# Mutating a minibinder against a Sulfolobaceae SHSP domain-containing protein

Target sequence: MITMPAFKDLYEMIRQLMDEEEEEIENTINEAEKEIEGMIPLYTRYEEGGSLYYIIDVPFINYSTVYVKIEKNHLDFSCQDKKQRKYTLRIKIPEKYQNYDVKVINRKGFVKIVLSKT

Starting binder sequence: DLKEKLRILLAIERWFKRLVRSGSITFRTVALLRYIYSRVGVRALRELDEKGERERYEEFRRRIYEEWDEMNEVYRRLRQ

A model of the two together, with the target as the first chain:
């Protein structure tokens, strides 16, 4: 079978991500079992200073259509782009962030969602 | 760095297409590749945006989303 230099790099990346973010990766894979309408945006998350951050990239986003809701163990995100195409994202979040304050920050080219404790 | 991230994205694209063509793609595999692709893709796009390389940013975003949409199509199909 084909062996490529980038294959080893991908394997190392997978190992690092699984070691560092095992719970988030597992939740994201399991989230696939839930129905999602519309297009799925590129996104990533990180934790810093006790807060949880989501970076969501949507081409030509219409910021007036951004909707974010925390419900039970999930973050629900939706928006439209300037051609009115719908983007949706439903992510399982750790239980400890369930009661955190939610802040939505529109930045050039992306949306940042911050879960922080008051 | 950016070169590393772009190489990873390309490797995932090649691996994904090969698995689809051979009929070897599984739900768990596409879900994993999709997750990594999104994470690396956002980081690459953020780096391009921070450098002020707007034209390269738009070019890479278009290409990344083209591949990303293909992955999501397979992802949803295999989810059943």
């Amino acid at each position: 079978m084909i062996t490529m230099p980038a294959f080893k790099d991908l394997y190392e990346m997978i190992r690092q991500l699984m070691d560092e973010e095992e719970e988030e990766i597992e939740n994201t894979i399991n989230e696939a079992e839930k129905e999602i309408e519309g297009m799925i945006p590129l996104y990533t998350r990180y934790e810093e200073g006790g807060s949880l951050y989501y970076i969501i990239d949507v081409p030509f986003i219409n910021y007036s259509t951004v909707y974010v809701k925390i419900e039970k163990n999930h973050l629900d995100f939706s928006c439209q782009d300037k051609k009115q195409r719908k983007y949706t994202l439903r992510i399982k979040i750790p239980e400890k962030y369930q009661n955190y304050d939610v802040k939505v920050i529109n930045r050039k080219g992306f949306v940042k969602i911050v879960l922080s404790k008051t | 760095d950016l070169k590393e991230k772009l190489r990873i994205l390309l490797a995932i694209e090649r691996w994904f297409k090969r698995l689809v063509r051979s009929g070897s793609i599984t739900f768990r595999t596409v879900a994993l590749l999709r997750y990594i692709y999104s994470r690396v893709g956002v980081r690459a796009l953020r780096e391009l945006d921070e450098k002020g390389e707007r034209e390269r940013y738009e070019e890479f975003r278009r290409r990344i989303y083209e591949e990303w949409d293909e992955m999501n199509e397979v992802y949803r199909r295999l989810r059943q």

The target was a small heat shock protein (SHSP) domain-containing protein from Sulfolobaceae, and the binder was an 80-residue helical minibinder. Every structure and every effect on binding came from computational prediction, and none was measured.

The site combined a helical region of the target, carrying both hydrophobic side chains and glutamates, with a surface of strands and loops that included Ile40 to Thr44, Ile55, Asp57, Pro59 and Phe110. In the starting model, binder helix 1 lay against the target's N-terminal portion, helix 2 spanned the helical region and the strands, and helix 3 ran past target Asp57, Leu42 and Ile40. Each mutant was made from the best design so far and compared with it.

## Trp68→Leu

Trp68→Leu was predicted to weaken affinity for the target. On binder helix 3, the tryptophan had rested against target Ile40, Pro41 and Leu42 and formed a hydrogen bond to the Ile40 backbone. Leucine is smaller and has no side-chain donor, which may explain the loss, although the mutant could not be placed reliably enough to read its contacts. Trp68 stayed.

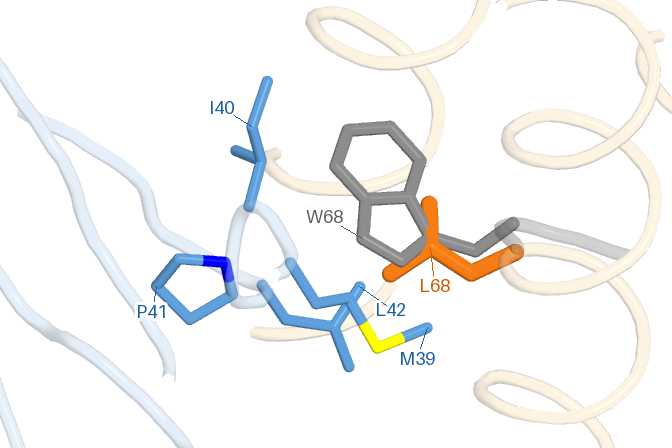
Trp68→Leu, with the old side chain in gray, the new one in orange, and target Met39, Ile40, Pro41 and Leu42 in blue. The close-ups each come from a single predicted structure, whose polar contacts are dashed; only those that persist from model to model count as bonds in the text.

## Arg7→Asn

The thing to know about Arg7→Asn is that it left the predicted interaction about the same. On helix 1, the arginine had only grazed target Ala6, and the asparagine only grazed target Leu10. A few contacts with target Ala32 disappeared elsewhere without evident cost. The position seemed peripheral, and the mutation was not kept.

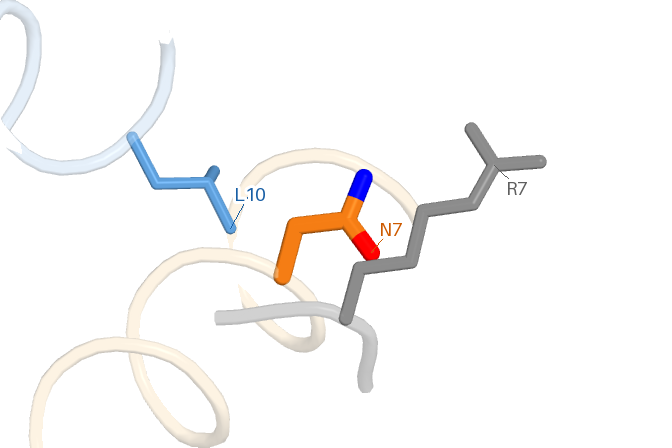
Arg7→Asn, shown with target Leu10.

## Gly41→Ser

In terms of predicted binding, the Gly41→Ser mutant was improved. The glycine, on helix 2, had made no consistent contact, whereas serine reached target Leu42. Its small side chain plausibly filled spare room beside that strand residue, and replacing glycine may also have steadied the helix. Although binder Trp68 lost its packing against target Ile40, Ser41 was carried forward.

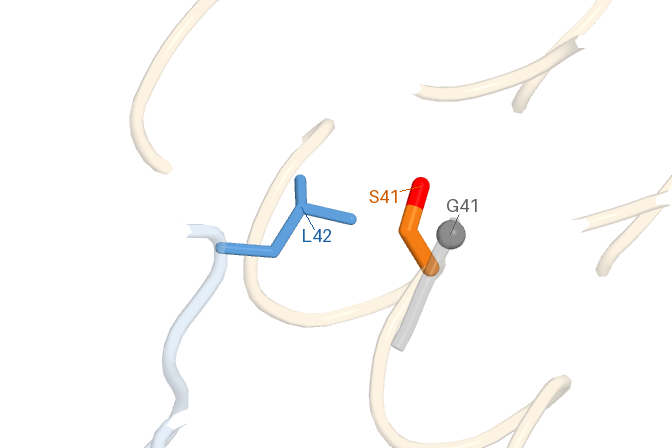
Gly41→Ser, shown with target Leu42.

## Leu45→Lys

Put simply, Leu45→Lys was predicted to make the binder stick far less tightly. The leucine, on helix 2, had only brushed target Leu42 and Asp57, and the mutant gave no trustworthy bound arrangement. Such light contacts did not explain so large a loss. One possibility is that lysine put a charge in a partly buried spot or disturbed the binder's own packing. Leu45 was retained.

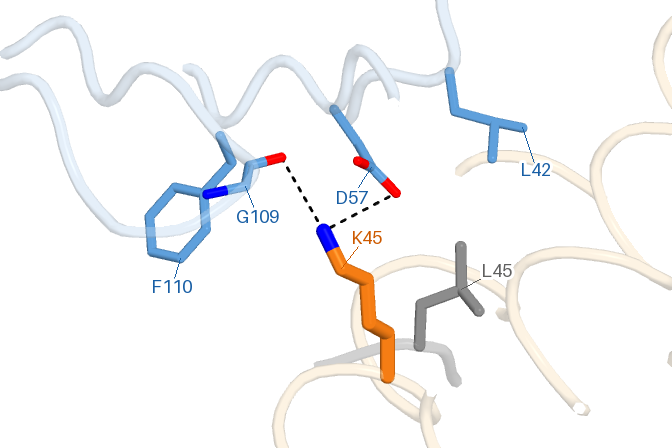
Leu45→Lys, shown with target Leu42, Asp57, Gly109 and Phe110.

## Arg61→Ile

Set against the Arg61→Ile mutant, the best design so far remained the better predicted binder. From helix 3, the arginine had formed a salt bridge with target Asp57 and leaned on Pro59. The shorter, uncharged isoleucine made no lasting contact. Binder Arg54 picked up a salt bridge to Asp57, but this apparently could not compensate, and Arg61 stayed.

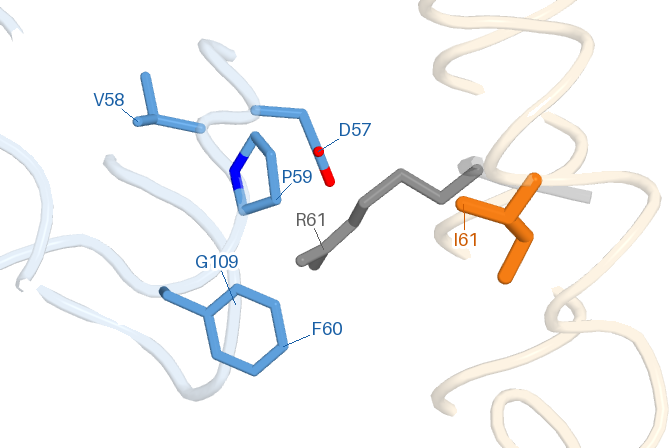
Arg61→Ile, shown with target Asp57, Val58, Pro59, Phe60 and Gly109.

## Ala31→Val

What was modeled here was Ala31→Val, and it appeared to enhance binding. The alanine, on helix 2, had scarcely reached target Ile29, while valine nestled against Thr28, Ile29 and Ala32. Two extra methyl groups probably gave a closer fit to this largely nonpolar patch. Binder Phe27 and Tyr75 also gained contacts, and Val31 was carried forward alongside Ser41.

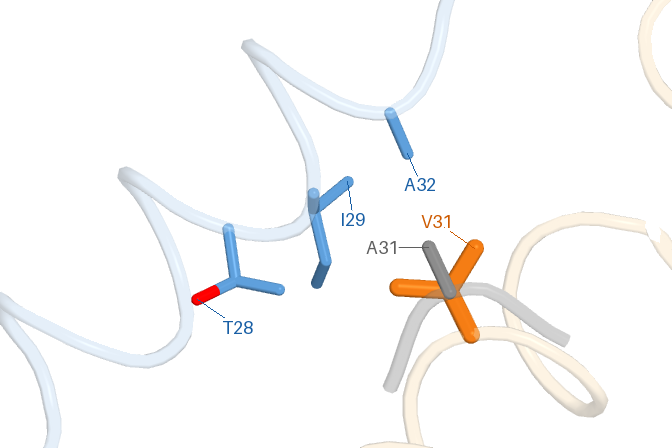
Ala31→Val, shown with target Thr28, Ile29 and Ala32.

## Arg28→Leu

Arg28→Leu lowered the computed affinity for the target. Both side chains at this helix 2 position lay against target Ile29, but only arginine formed a salt bridge with Glu26. Since the nonpolar contact survived, the missing charge pair was the likely cause. The binder kept Arg28.

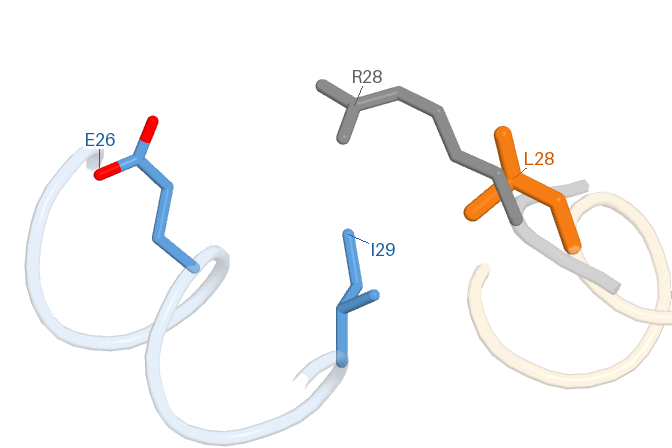
Arg28→Leu, shown with target Glu26 and Ile29.

## Arg46→Phe

The main point about Arg46→Phe is that it greatly weakened the predicted interaction. On helix 2, phenylalanine touched target Ile55 and Phe110, just as arginine had. Elsewhere, binder Ser41 lost contact with target Leu42, and binder Tyr57 lost its hydrogen bond to target Asp57. A rigid ring may have shifted the neighboring interface despite suiting the hydrophobic patch chemically. The mutation was dropped.

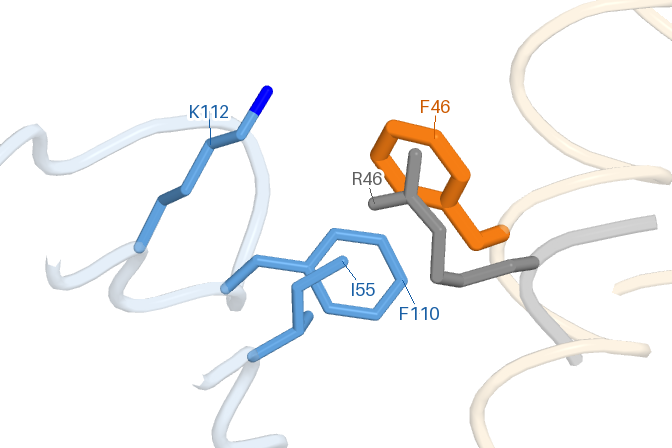
Arg46→Phe, shown with target Ile55, Phe110 and Lys112.

## Ile12→Trp

Binding-wise, the Ile12→Trp mutant was predicted to be impaired. Tryptophan met the same partner as isoleucine, target Leu10, but its helix 1 neighbor Ala11 lost contact with that residue. Binder Glu4 also came near the like-charged target Asp9, and binder Ser41 parted from target Leu42. The added bulk may have displaced the helix, and Ile12 was retained.

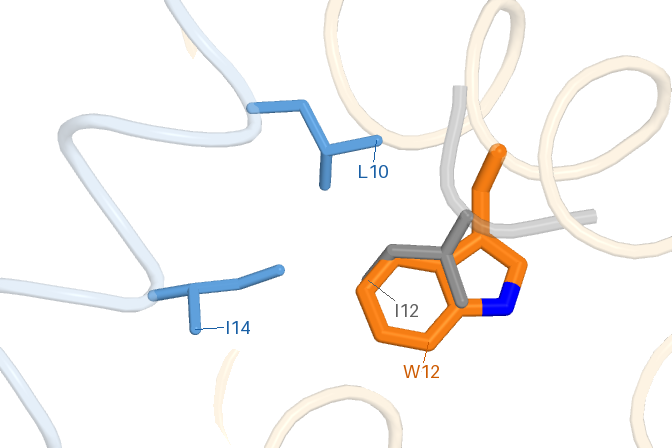
Ile12→Trp, shown with target Leu10 and Ile14.

## Arg46→Ile

With Arg46→Ile, the best design so far was roughly matched as a predicted binder. Isoleucine preserved the packing against target Ile55 and Phe110 and, unlike phenylalanine, spared the contact made by binder Ser41. This suggested that position 46 did not need a positive charge, and that phenylalanine's difficulty had been its size or shape. With no clear gain, Arg46 stayed.

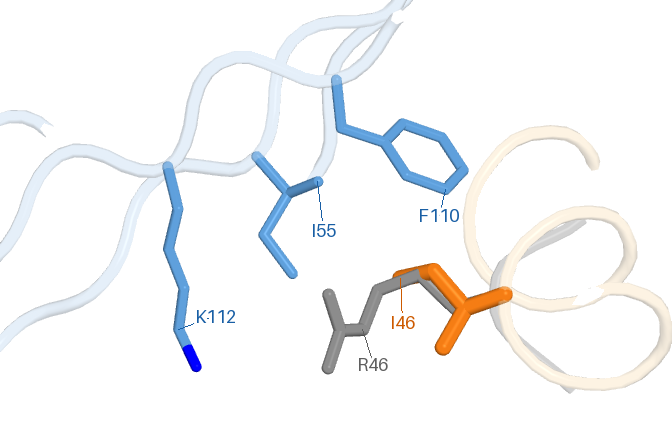
Arg46→Ile, shown with target Ile55, Phe110 and Lys112.

## Tyr35→Arg

When Tyr35→Arg was modeled, it appeared to enhance binding greatly. The tyrosine, on helix 2, had lain against target Glu24, Ile25 and Thr28. Arginine still packed against Glu24 and Ile25, added salt bridges to Glu21 and Glu24, and formed hydrogen bonds to both the backbone and side chain of target Tyr43.

Arginine's long stem and positive tip, rich in hydrogen bond donors, probably suited a spot where the acidic helix and a strand were both within reach. Nearby, binder Ile36 exchanged contact with target Ile14 for Met18. Arg35 joined Val31 and Ser41 in the best design so far.

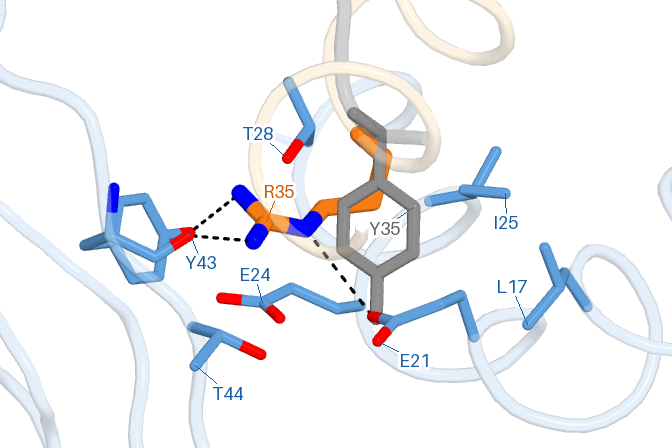
Tyr35→Arg, shown with target residues including Glu21, Glu24, Ile25, Thr28 and Tyr43.

## Arg39→Lys

Arg39→Lys improved the predicted affinity for the target. On helix 2, lysine retained the salt bridges to target Glu20 and Glu21 and the packing against Leu17, Glu21 and Thr44, so its own contacts did not explain the gain. New salt bridges elsewhere may have contributed, from binder Arg43 to target Glu20 and from binder Arg76 to target Glu35. Lys39 was carried forward.

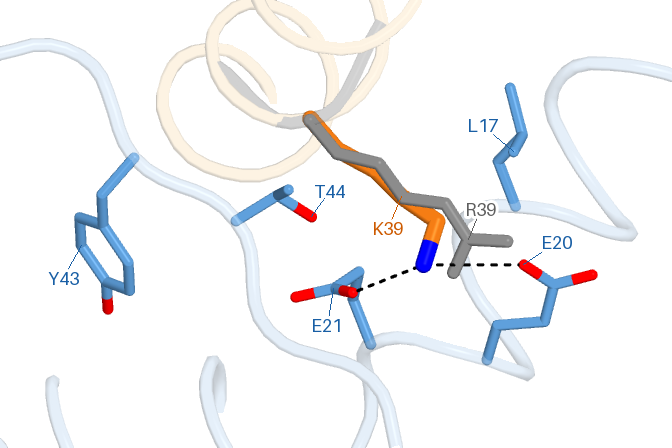
Arg39→Lys, shown with target Leu17, Glu20, Glu21, Tyr43 and Thr44.

## Trp68→Glu

The thing to know about Trp68→Glu is that it sharply weakened the modeled interaction. Glutamate still touched target Leu42 but lost tryptophan's contact with Pro41 and its hydrogen bond to the Ile40 backbone. It also brought a negative charge to a nonpolar surface. Together with the leucine mutant, this pointed to a preference for a broad ring bearing a donor. Trp68 stayed.

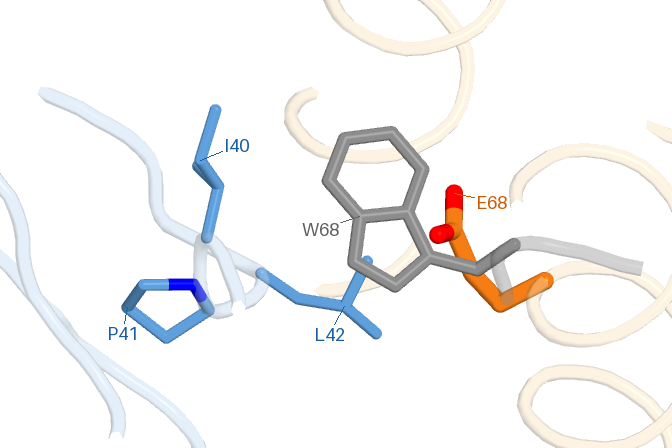
Trp68→Glu, shown with target Ile40, Pro41 and Leu42.

## Arg61→Leu

As for predicted binding, the Arg61→Leu mutant was impaired. Arginine had paired with target Asp57, rested on Pro59 and, in this design, donated a hydrogen bond to the Gly109 backbone. Leucine kept none of these. As with isoleucine, binder Ile64 and Tyr65 lost some packing, and a substitute salt bridge from binder Arg54 seemed insufficient. The mutation was set aside.

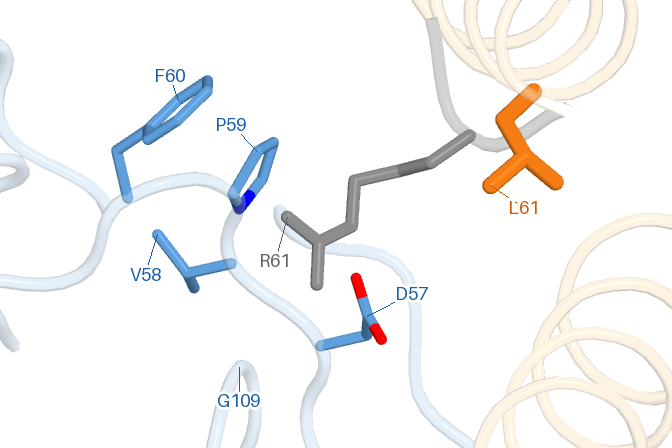
Arg61→Leu, shown with target Asp57, Val58, Pro59, Phe60 and Gly109.

## Tyr57→Thr

The Tyr57→Thr mutant was expected to bind about as well as the best design so far. The tyrosine, on helix 3, had formed a hydrogen bond with target Asp57, whereas threonine had no persistent partner on the target. Binder Tyr65 gained a hydrogen bond to Asp57 and binder Arg61 packed against it, perhaps offsetting the loss. The mutation was not adopted.

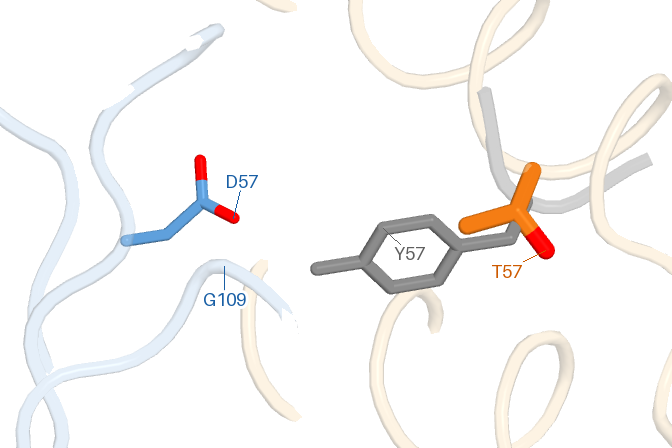
Tyr57→Thr, shown with target Asp57 and Gly109.

## Ser38→Val

In short, Ser38→Val was predicted to make the binder hold the target far less tightly. The serine, on helix 2, had formed a hydrogen bond to the backbone of target Tyr43. Valine lacks the hydroxyl, and its branched side chain may have crowded the strand, but the mutant's placement was too uncertain to confirm this. Ser38 was retained.

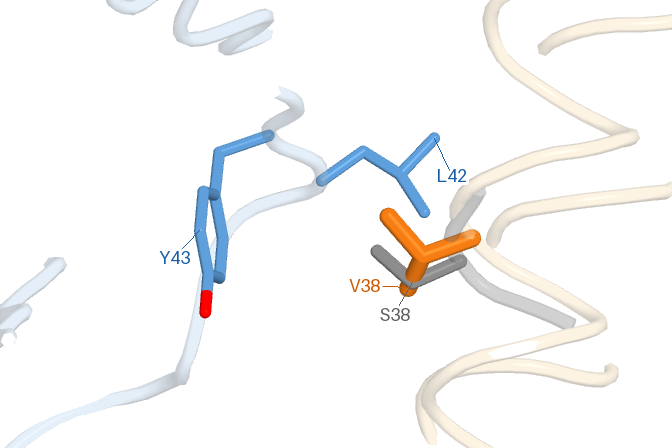
Ser38→Val, shown with target Leu42 and Tyr43.

## The resulting design

The best design overall carried Ala31→Val, Tyr35→Arg, Arg39→Lys and Gly41→Ser, all on helix 2. It was predicted to bind far better than the starting design, with a confidently modeled interface.

Final binder sequence: DLKEKLRILLAIERWFKRLVRSGSITFRTVVLLRRIYSKVSVRALRELDEKGERERYEEFRRRIYEEWDEMNEVYRRLRQ

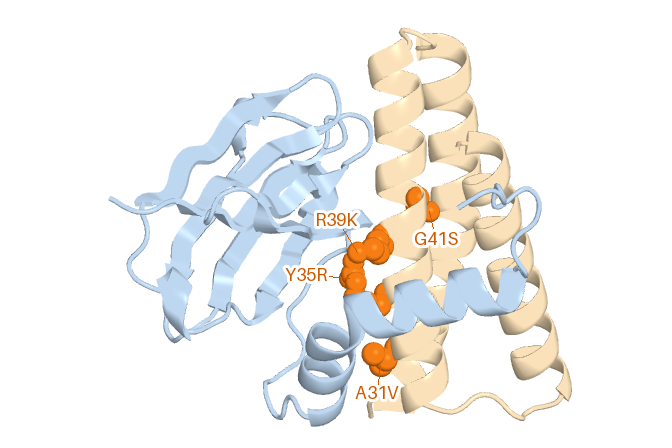
The whole final complex, with the target in pale blue, the binder in pale orange and the side chains that differ from the start as orange spheres.

## What this target wants from a binder

Along binder helix 2, the predictions favored positive side chains facing the target's glutamates: Arg28 for Glu26, Lys39 for Glu20 and Glu21, and especially Arg35, which linked Glu21 and Glu24 to target Tyr43. They also favored modest additions of bulk, with Val31 against target Ile29 and Ser41 against target Leu42, and a small hydrogen-bonding residue, Ser38, beside the strand backbone.

On helix 3, they favored Trp68 over target Ile40 to Leu42 and Arg61 opposite target Asp57. There was more latitude at binder positions 7, 46 and 57, which tolerated asparagine, isoleucine and threonine, respectively.

The predictions argued against trading Arg28 or Arg61 for aliphatic residues, replacing Trp68 with smaller ones, or putting valine at 38, lysine at 45, tryptophan at 12 or phenylalanine at 46. At those last two positions, an aromatic ring found no new partner and lowered the predicted affinity, even though it faced a hydrophobic surface.